The target is ribonuclease P protein component 2 from Candidatus Bathyarchaeota.

Target sequence: MCGAWDPRCQGRSRLLKRVKRRYIALVIDSGFVFTERELLDAVWAAITRLYGEYGASQTGLAPISFDEANKAAIIRTSLVTLQLVRASIASITRIAGKDAAVHVTAISGTIKSLREKSVKTSQGHQKKA

Starting nanobody (VHH), numbered sequentially along the chain: QWQLVESGGGLVQAGGSLRLSCTASGFTSSIYSMGWYRQTAGNEREWVAFIFSGDETLYADSVKGRFTISRDNAKNTVYLQMNSLKPEDTAVYYCATPVLRGGPYELYWGQGTPVTVSS

All structures and outcomes below are computed predictions, and none has been confirmed by experiment.

## Mutant 1

The binder receives Thr28→Asp + Pro104→Gly + Tyr105→Leu. Thr28 has no steady partner, and Pro104 rests on target Gly60. Tyr105 hydrogen-bonds to target Arg37 and Asp41, lies against Arg37, Leu40, Trp44 and Leu61, and pairs backbones with Leu61.

The mutant is predicted to fall far below the running best, here the starting design. It has no reliable placement on the target. A likely cause is that leucine lacks tyrosine's ring and hydroxyl, though glycine may also loosen the CDR3 loop.

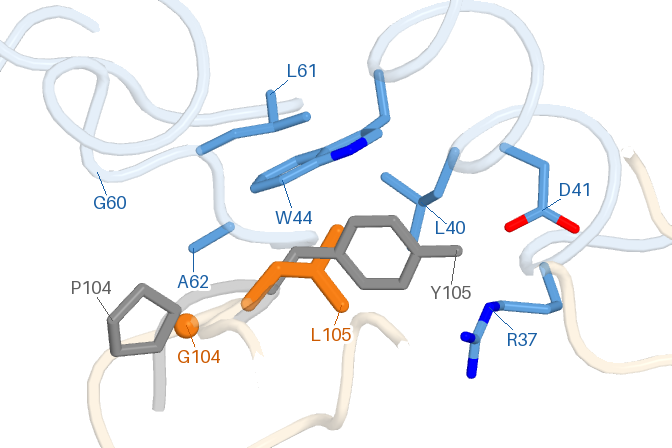
Tyr105→Leu and Pro104→Gly near target Arg37, Asp41, Trp44 and Gly60, with old side chains gray, new ones orange and target residues blue. Here and below, any dashes link polar atoms that lie close in one sampled model; the text goes by what most predictions agree on, which may be fewer bonds.

## Mutant 2

Leu100→Pro + Glu106→Lys + Leu107→Ala alters CDR3. Leu100 touches target Leu40 and Pro63, Leu107 touches target Trp44 and Glu53, and Glu106 makes no lasting contact.

Versus the running best, this set is expected to bind far worse. No dependable complex emerges. Losing both leucines plausibly strips away nonpolar contact, although the charge reversal could contribute.

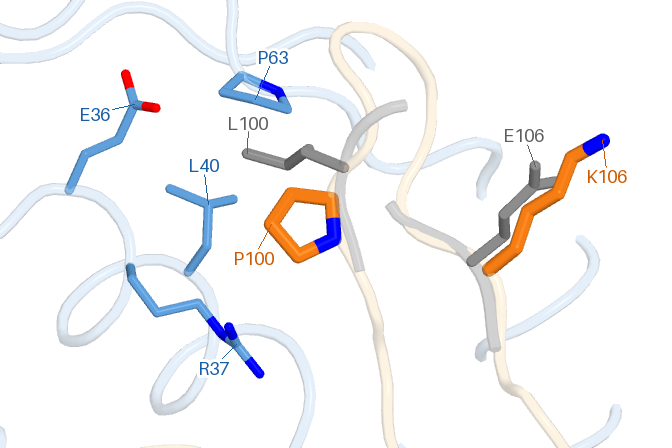
Leu100→Pro and Glu106→Lys with target Glu36, Arg37, Leu40 and Pro63.

## Mutant 3

In Pro98→Phe + Gly103→Met, the original proline sits against target Trp44 and hydrogen-bonds through its backbone to target Arg37. The glycine only grazes target Ala62 and Pro63.

Following these replacements, modelled binding is much weaker, and the binder's position is uncertain. CDR3 may lack room for the larger side chains, or may need proline and glycine for its shape.

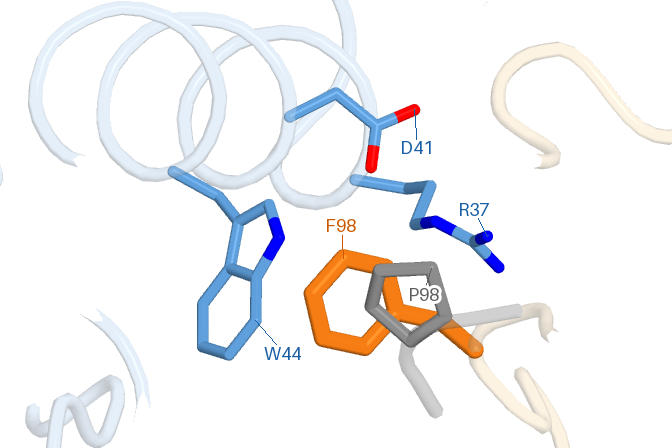
Pro98→Phe, overlaid on the earlier pose, beside target Arg37, Asp41 and Trp44.

## Mutant 4

Phe52→Tyr + Gly103→His changes a CDR2 ring that covers target Ala45, along with the glycine that skims target Ala62 and Pro63.

Against the running best, this variant loses on predicted affinity. Its contacts cannot be read with confidence. The added hydroxyl may suit the nonpolar alanine poorly, or histidine may crowd the loop.

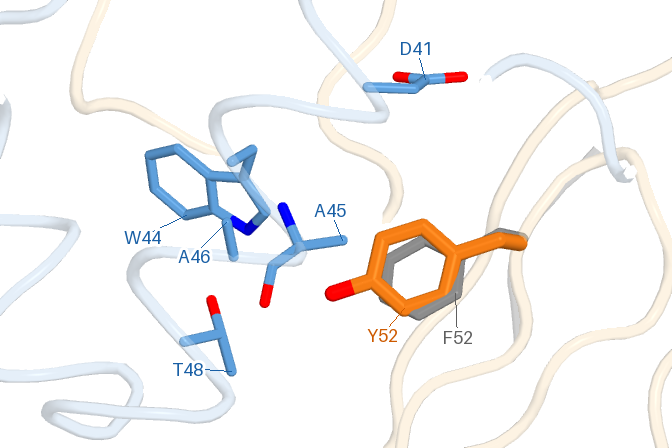
Phe52→Tyr, superimposed on the earlier pose, near target Asp41, Trp44 and Ala45.

## Mutant 5

Next comes Ser53→Tyr + Tyr105→Asp. Binder Ser53 brushes target Glu38 and Asp41, while Tyr105 bonds to target Arg37, Asp41 and Leu61 and lies against Leu40 and Trp44.

In the prediction, this pair underperforms the running best by a wide margin, without a settled binding geometry. Aspartate would remove the aromatic surface and put a negative charge near target Asp41, both probably unfavorable.

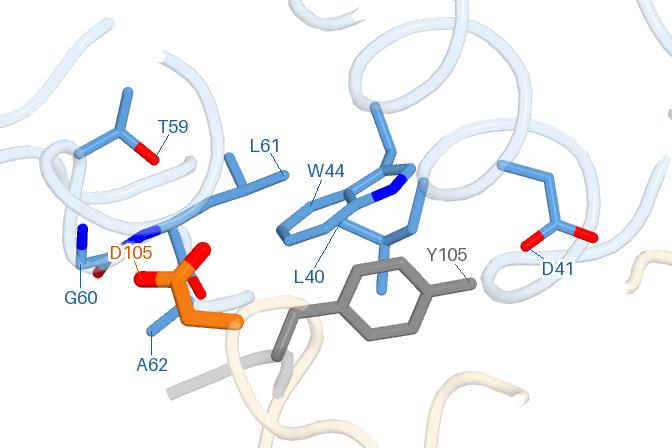
Tyr105→Asp, placed on the earlier pose, among target Leu40, Asp41, Trp44 and Leu61.

## Mutant 6

Ser53→Tyr + Thr97→Gln enlarges two lightly engaged binder residues: Ser53 near target Glu38 and Asp41, and Thr97 near target Arg37.

Computed binding is far worse than for the running best, and no trustworthy arrangement appears. Light contact need not mean spare room, so either larger side chain might crowd its surroundings.

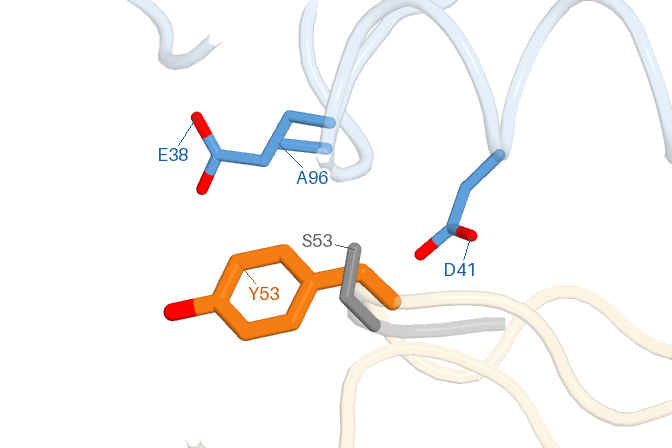
Ser53→Tyr, overlaid on the earlier pose, with target Glu38, Asp41 and Ala96.

## Mutant 7

Glu56→Asp + Leu58→Glu changes the part of CDR2 facing target Arg49. Glu56 scarcely reaches that arginine, while Leu58 leans on it.

With these replacements, the binder is predicted to hold the target much more strongly. Asp56 forms a salt bridge with target Arg94 and touches Gly97. Glu58 keeps the contact with target Arg49 and forms salt bridges with both arginines. Elsewhere, binder Ser33 settles against target Asp41, Phe50 meets target Thr48, and Ser53 hydrogen-bonds to target Glu38.

Matching a basic patch with well-placed carboxylates probably explains the gain, though neither replacement is tested alone. Both carry forward in the new running best.

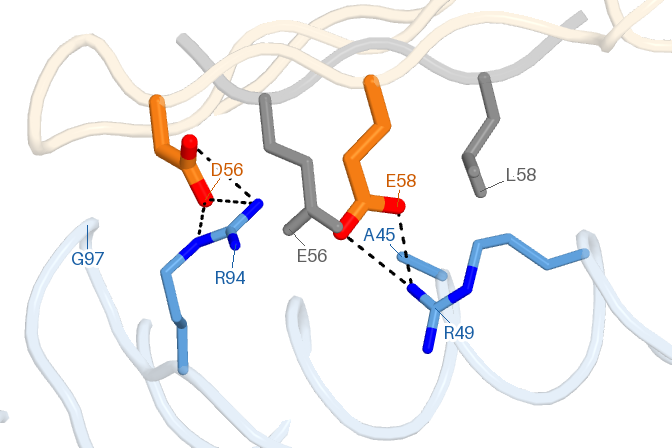
Glu56→Asp and Leu58→Glu with target Ala45, Arg49, Arg94 and Gly97.

## Mutant 8

The replacements are Tyr32→Phe + Phe50→Thr + Leu107→Phe. In the running best, Tyr32 contacts target Arg37, Phe50 covers target Ala45 and Thr48, and Leu107 meets target Trp44 and Glu53.

The variant loses heavily to the running best on modelled affinity and finds no convincing fit. Threonine may leave a gap over the target helix, while phenylalanine at 107 may be too bulky.

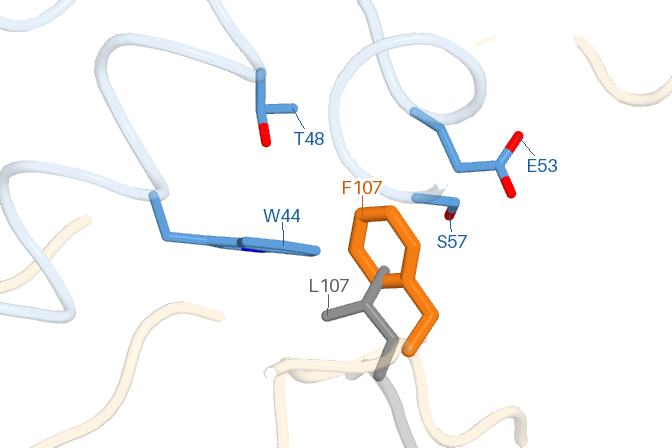
Leu107→Phe near target Trp44, Thr48, Glu53 and Ser57.

## Mutant 9

Pro98→Arg + Pro104→Leu + Tyr105→Ile replaces the proline bonded to target Arg37, the proline on target Gly60, and the tyrosine lying among target Arg37, Asp41, Trp44 and Leu61.

Its predicted standing is far beneath the running best, with the complex left unresolved. Isoleucine cannot reproduce tyrosine's side-chain hydrogen bonds, and the new arginine could repel target Arg37.

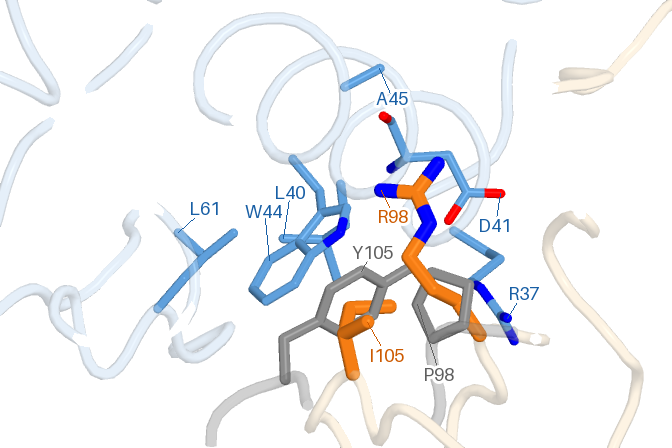
Tyr105→Ile and Pro98→Arg, superimposed on the earlier pose, near target Arg37, Asp41 and Trp44.

## Mutant 10

Pro104→Gln + Leu107→Ile varies the binder's contact with target Gly60 and its contact with target Trp44 and Glu53, respectively.

Versus the running best, it is expected to bind about equally well. Gln104 still meets Gly60, and Ile107 keeps Trp44 but leaves Glu53. Binder Tyr37 and Pro98 gain contact with target Thr48 and Trp44, respectively, while Tyr105 stops pressing against target Arg37. Neither original side chain appears essential, but the pair is not carried forward.

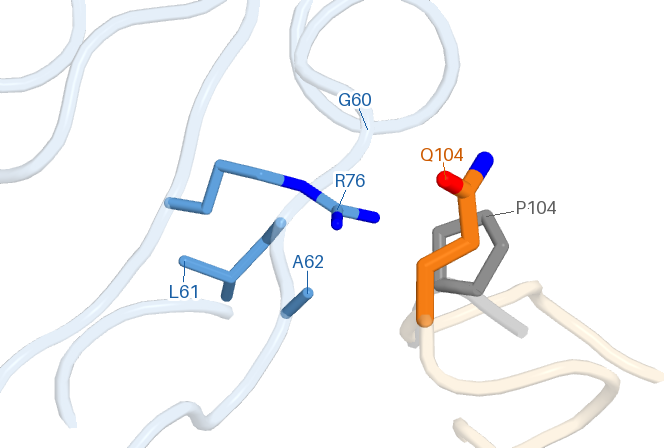
Pro104→Gln beside target Gly60, Leu61, Ala62 and Arg76.

## Mutant 11

Ser33→Gln + Asp56→Asn acts on two polar links: Ser33 hydrogen-bonds to target Asp41, and Asp56 pairs with target Arg94 while touching Gly97.

After this change, computed binding is much weaker than for the running best, with no clear docking position. Neutral asparagine cannot keep the salt bridge, and glutamine may be too long for serine's place. Either could account for the loss.

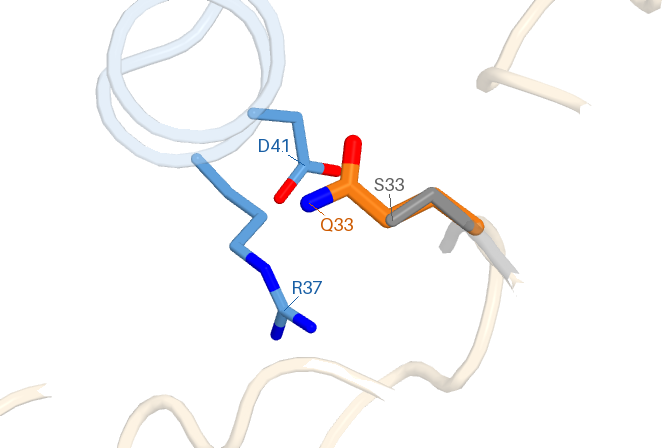
Ser33→Gln, placed on the earlier pose, next to target Arg37 and Asp41.

## Mutant 12

In Ser53→Met + Gly54→Leu + Glu106→Leu, the outgoing serine hydrogen-bonds to target Glu38. The glycine lightly touches target Ala96 and Gly97, and the glutamate has no regular partner.

Against the running best, the variant loses badly on predicted affinity. Its orientation is uncertain, but replacing small CDR2 residues with bulky nonpolar ones plausibly distorts the turn or crowds the target.

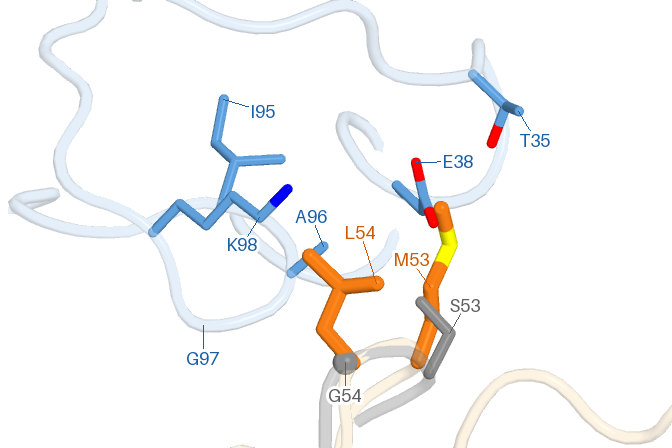
Ser53→Met and Gly54→Leu, overlaid on the earlier pose, near target Glu38, Ala96 and Gly97.

## Mutant 13

Glu58→Asp + Tyr105→Gln shortens the acid that bridges target Arg49 and Arg94, and exchanges the tyrosine that bonds to target Arg37 and Asp41 beside Trp44.

This set is predicted to underperform the running best severely, and it yields no credible complex. Glutamine can hydrogen-bond but probably cannot fill the ring's space, and aspartate may fall short of the arginines.

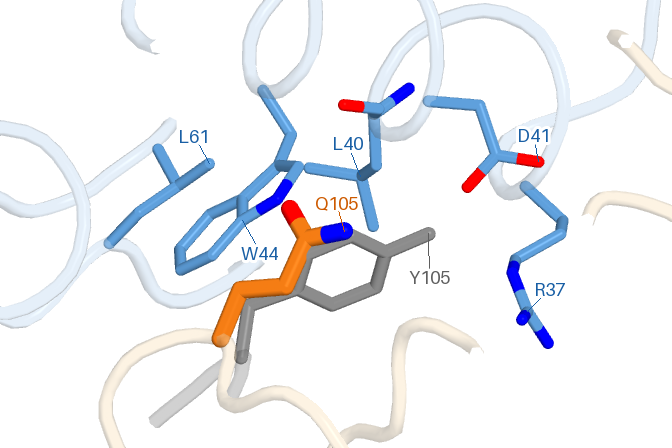
Tyr105→Gln, superimposed on the earlier pose, among target Arg37, Leu40, Asp41, Trp44 and Leu61.

## Mutant 14

Tyr32→Phe + Phe52→Tyr + Gly54→Ala removes one hydroxyl, adds another and adds a methyl group. Tyr32 rests on target Arg37, Phe52 lies on target Asp41 and Ala45, and Gly54 skirts target Ala96 and Gly97.

Relative to the running best, modelled binding is far worse, and no new contacts can be trusted. Tyrosine at 52 again accompanies a loss, suggesting that its hydroxyl fits poorly, although the other replacements may be responsible.

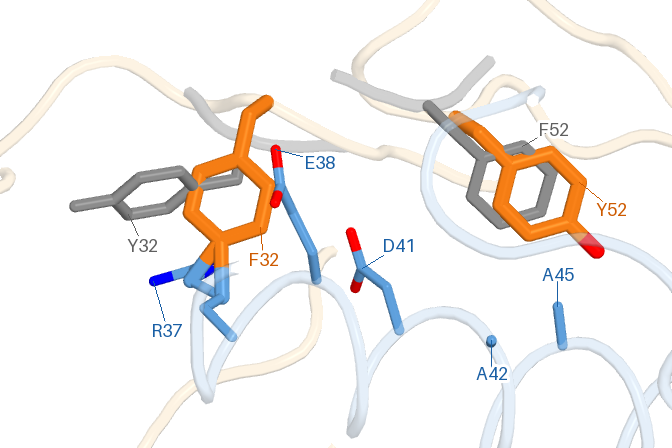
Phe52→Tyr and Tyr32→Phe with target Arg37, Glu38, Asp41 and Ala45.

## Mutant 15

Asp55→Gly + Glu106→His + Leu107→Asn replaces two binder acids that lack steady target contacts, plus the leucine against target Trp44 and Glu53.

Following these replacements, the binder is predicted to bind more strongly than the running best. Asn107 stays against target Trp44 and adds a hydrogen bond to it. His106 just grazes that tryptophan, and Gly55 has no steady partner. Binder Tyr37 gains contact with target Thr48, and Pro98 with Trp44, while Tyr32 leaves target Arg37 and Ser53 loses its bond to target Glu38.

The gain may come from an amide that suits the polar edge of tryptophan's indole ring, or from shedding unpaired negative charges. All three replacements carry forward.

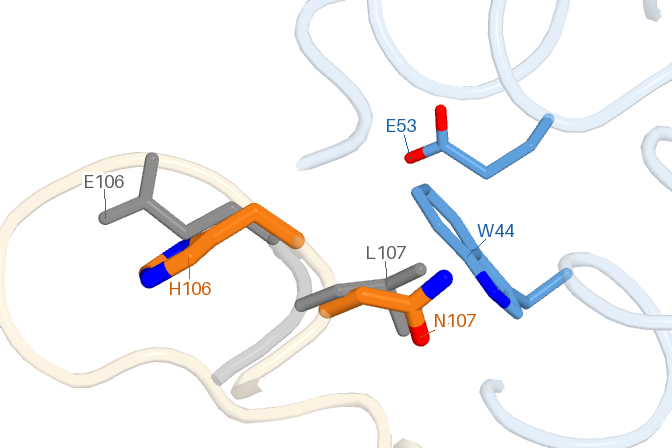
Leu107→Asn and Glu106→His beside target Trp44 and Glu53.

## Mutant 16

The binder receives Ser53→Thr + Pro104→Ser + Tyr105→Thr. Ser53 now only brushes target Glu38, and Pro104 rests on target Gly60. Tyr105 still bonds to target Arg37, Asp41 and Leu61 and lies against Leu40 and Trp44.

On expected affinity, this variant loses to the running best by a large margin and has no well-defined bound position. Threonine keeps a hydroxyl at 105 but probably lacks the reach and flat surface of tyrosine.

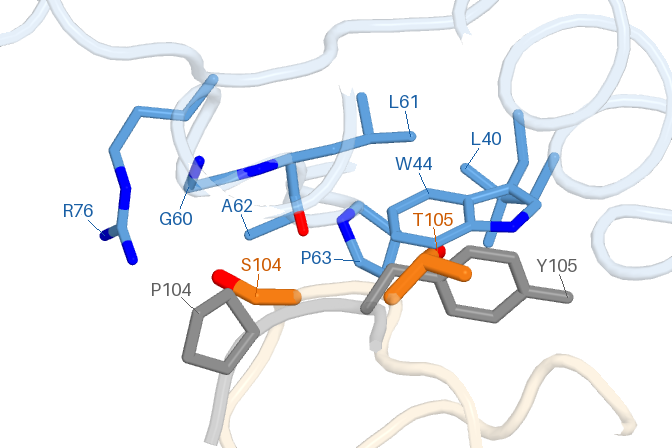
Tyr105→Thr and Pro104→Ser, placed on the earlier pose, near target Leu40, Trp44, Gly60 and Leu61.

## What the target asks of a binder

The overall best is mutant 15, which carries Asp55→Gly + Glu56→Asp + Leu58→Glu + Glu106→His + Leu107→Asn. It is predicted to bind far better than the starting design, with a confidently modelled interface.

Final sequence: QWQLVESGGGLVQAGGSLRLSCTASGFTSSIYSMGWYRQTAGNEREWVAFIFSGGDTEYADSVKGRFTISRDNAKNTVYLQMNSLKPEDTAVYYCATPVLRGGPYHNYWGQGTPVTVSS

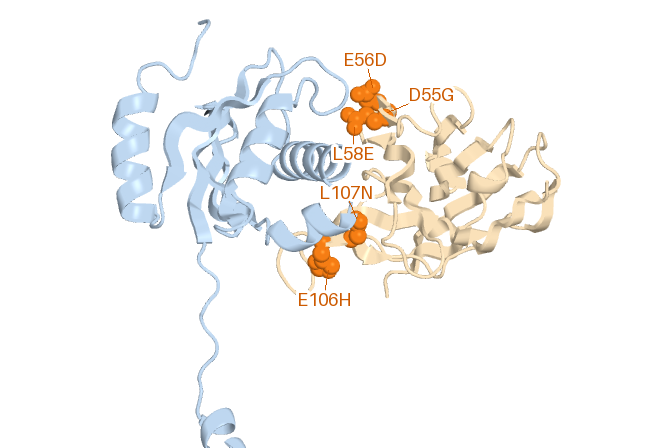
The whole final complex, with the target pale blue, the binder pale orange and side chains that differ from the start as orange spheres.

The predictions favor acids at binder positions 56 and 58, facing the target's basic patch. In the final complex, Asp56 pairs with target Arg94 and Glu58 with target Arg49. They also favor keeping Tyr105, which combines hydrogen bonds to target Arg37 and Asp41 with contact on Leu40, Trp44 and Leu61. Binder Pro98 and Asn107 also flank that tryptophan. Position 107 accommodates leucine or isoleucine too, and position 104 accepts glutamine.

The favored design covers target Ala45, Thr48 and Arg49 with the aromatic group of binder Tyr37, Trp47, Phe50 and Phe52. Its small hydroxyl residues, Ser33 and Thr97, bond to target Asp41 and Arg37, respectively.

The cautions are less certain, because every replacement comes with others. The predictions argue against replacing binder Tyr105, Pro98 or Leu100, altering the rings at 50 and 52, neutralizing Asp56, or adding bulk at the small positions 33, 53, 54, 97 and 103.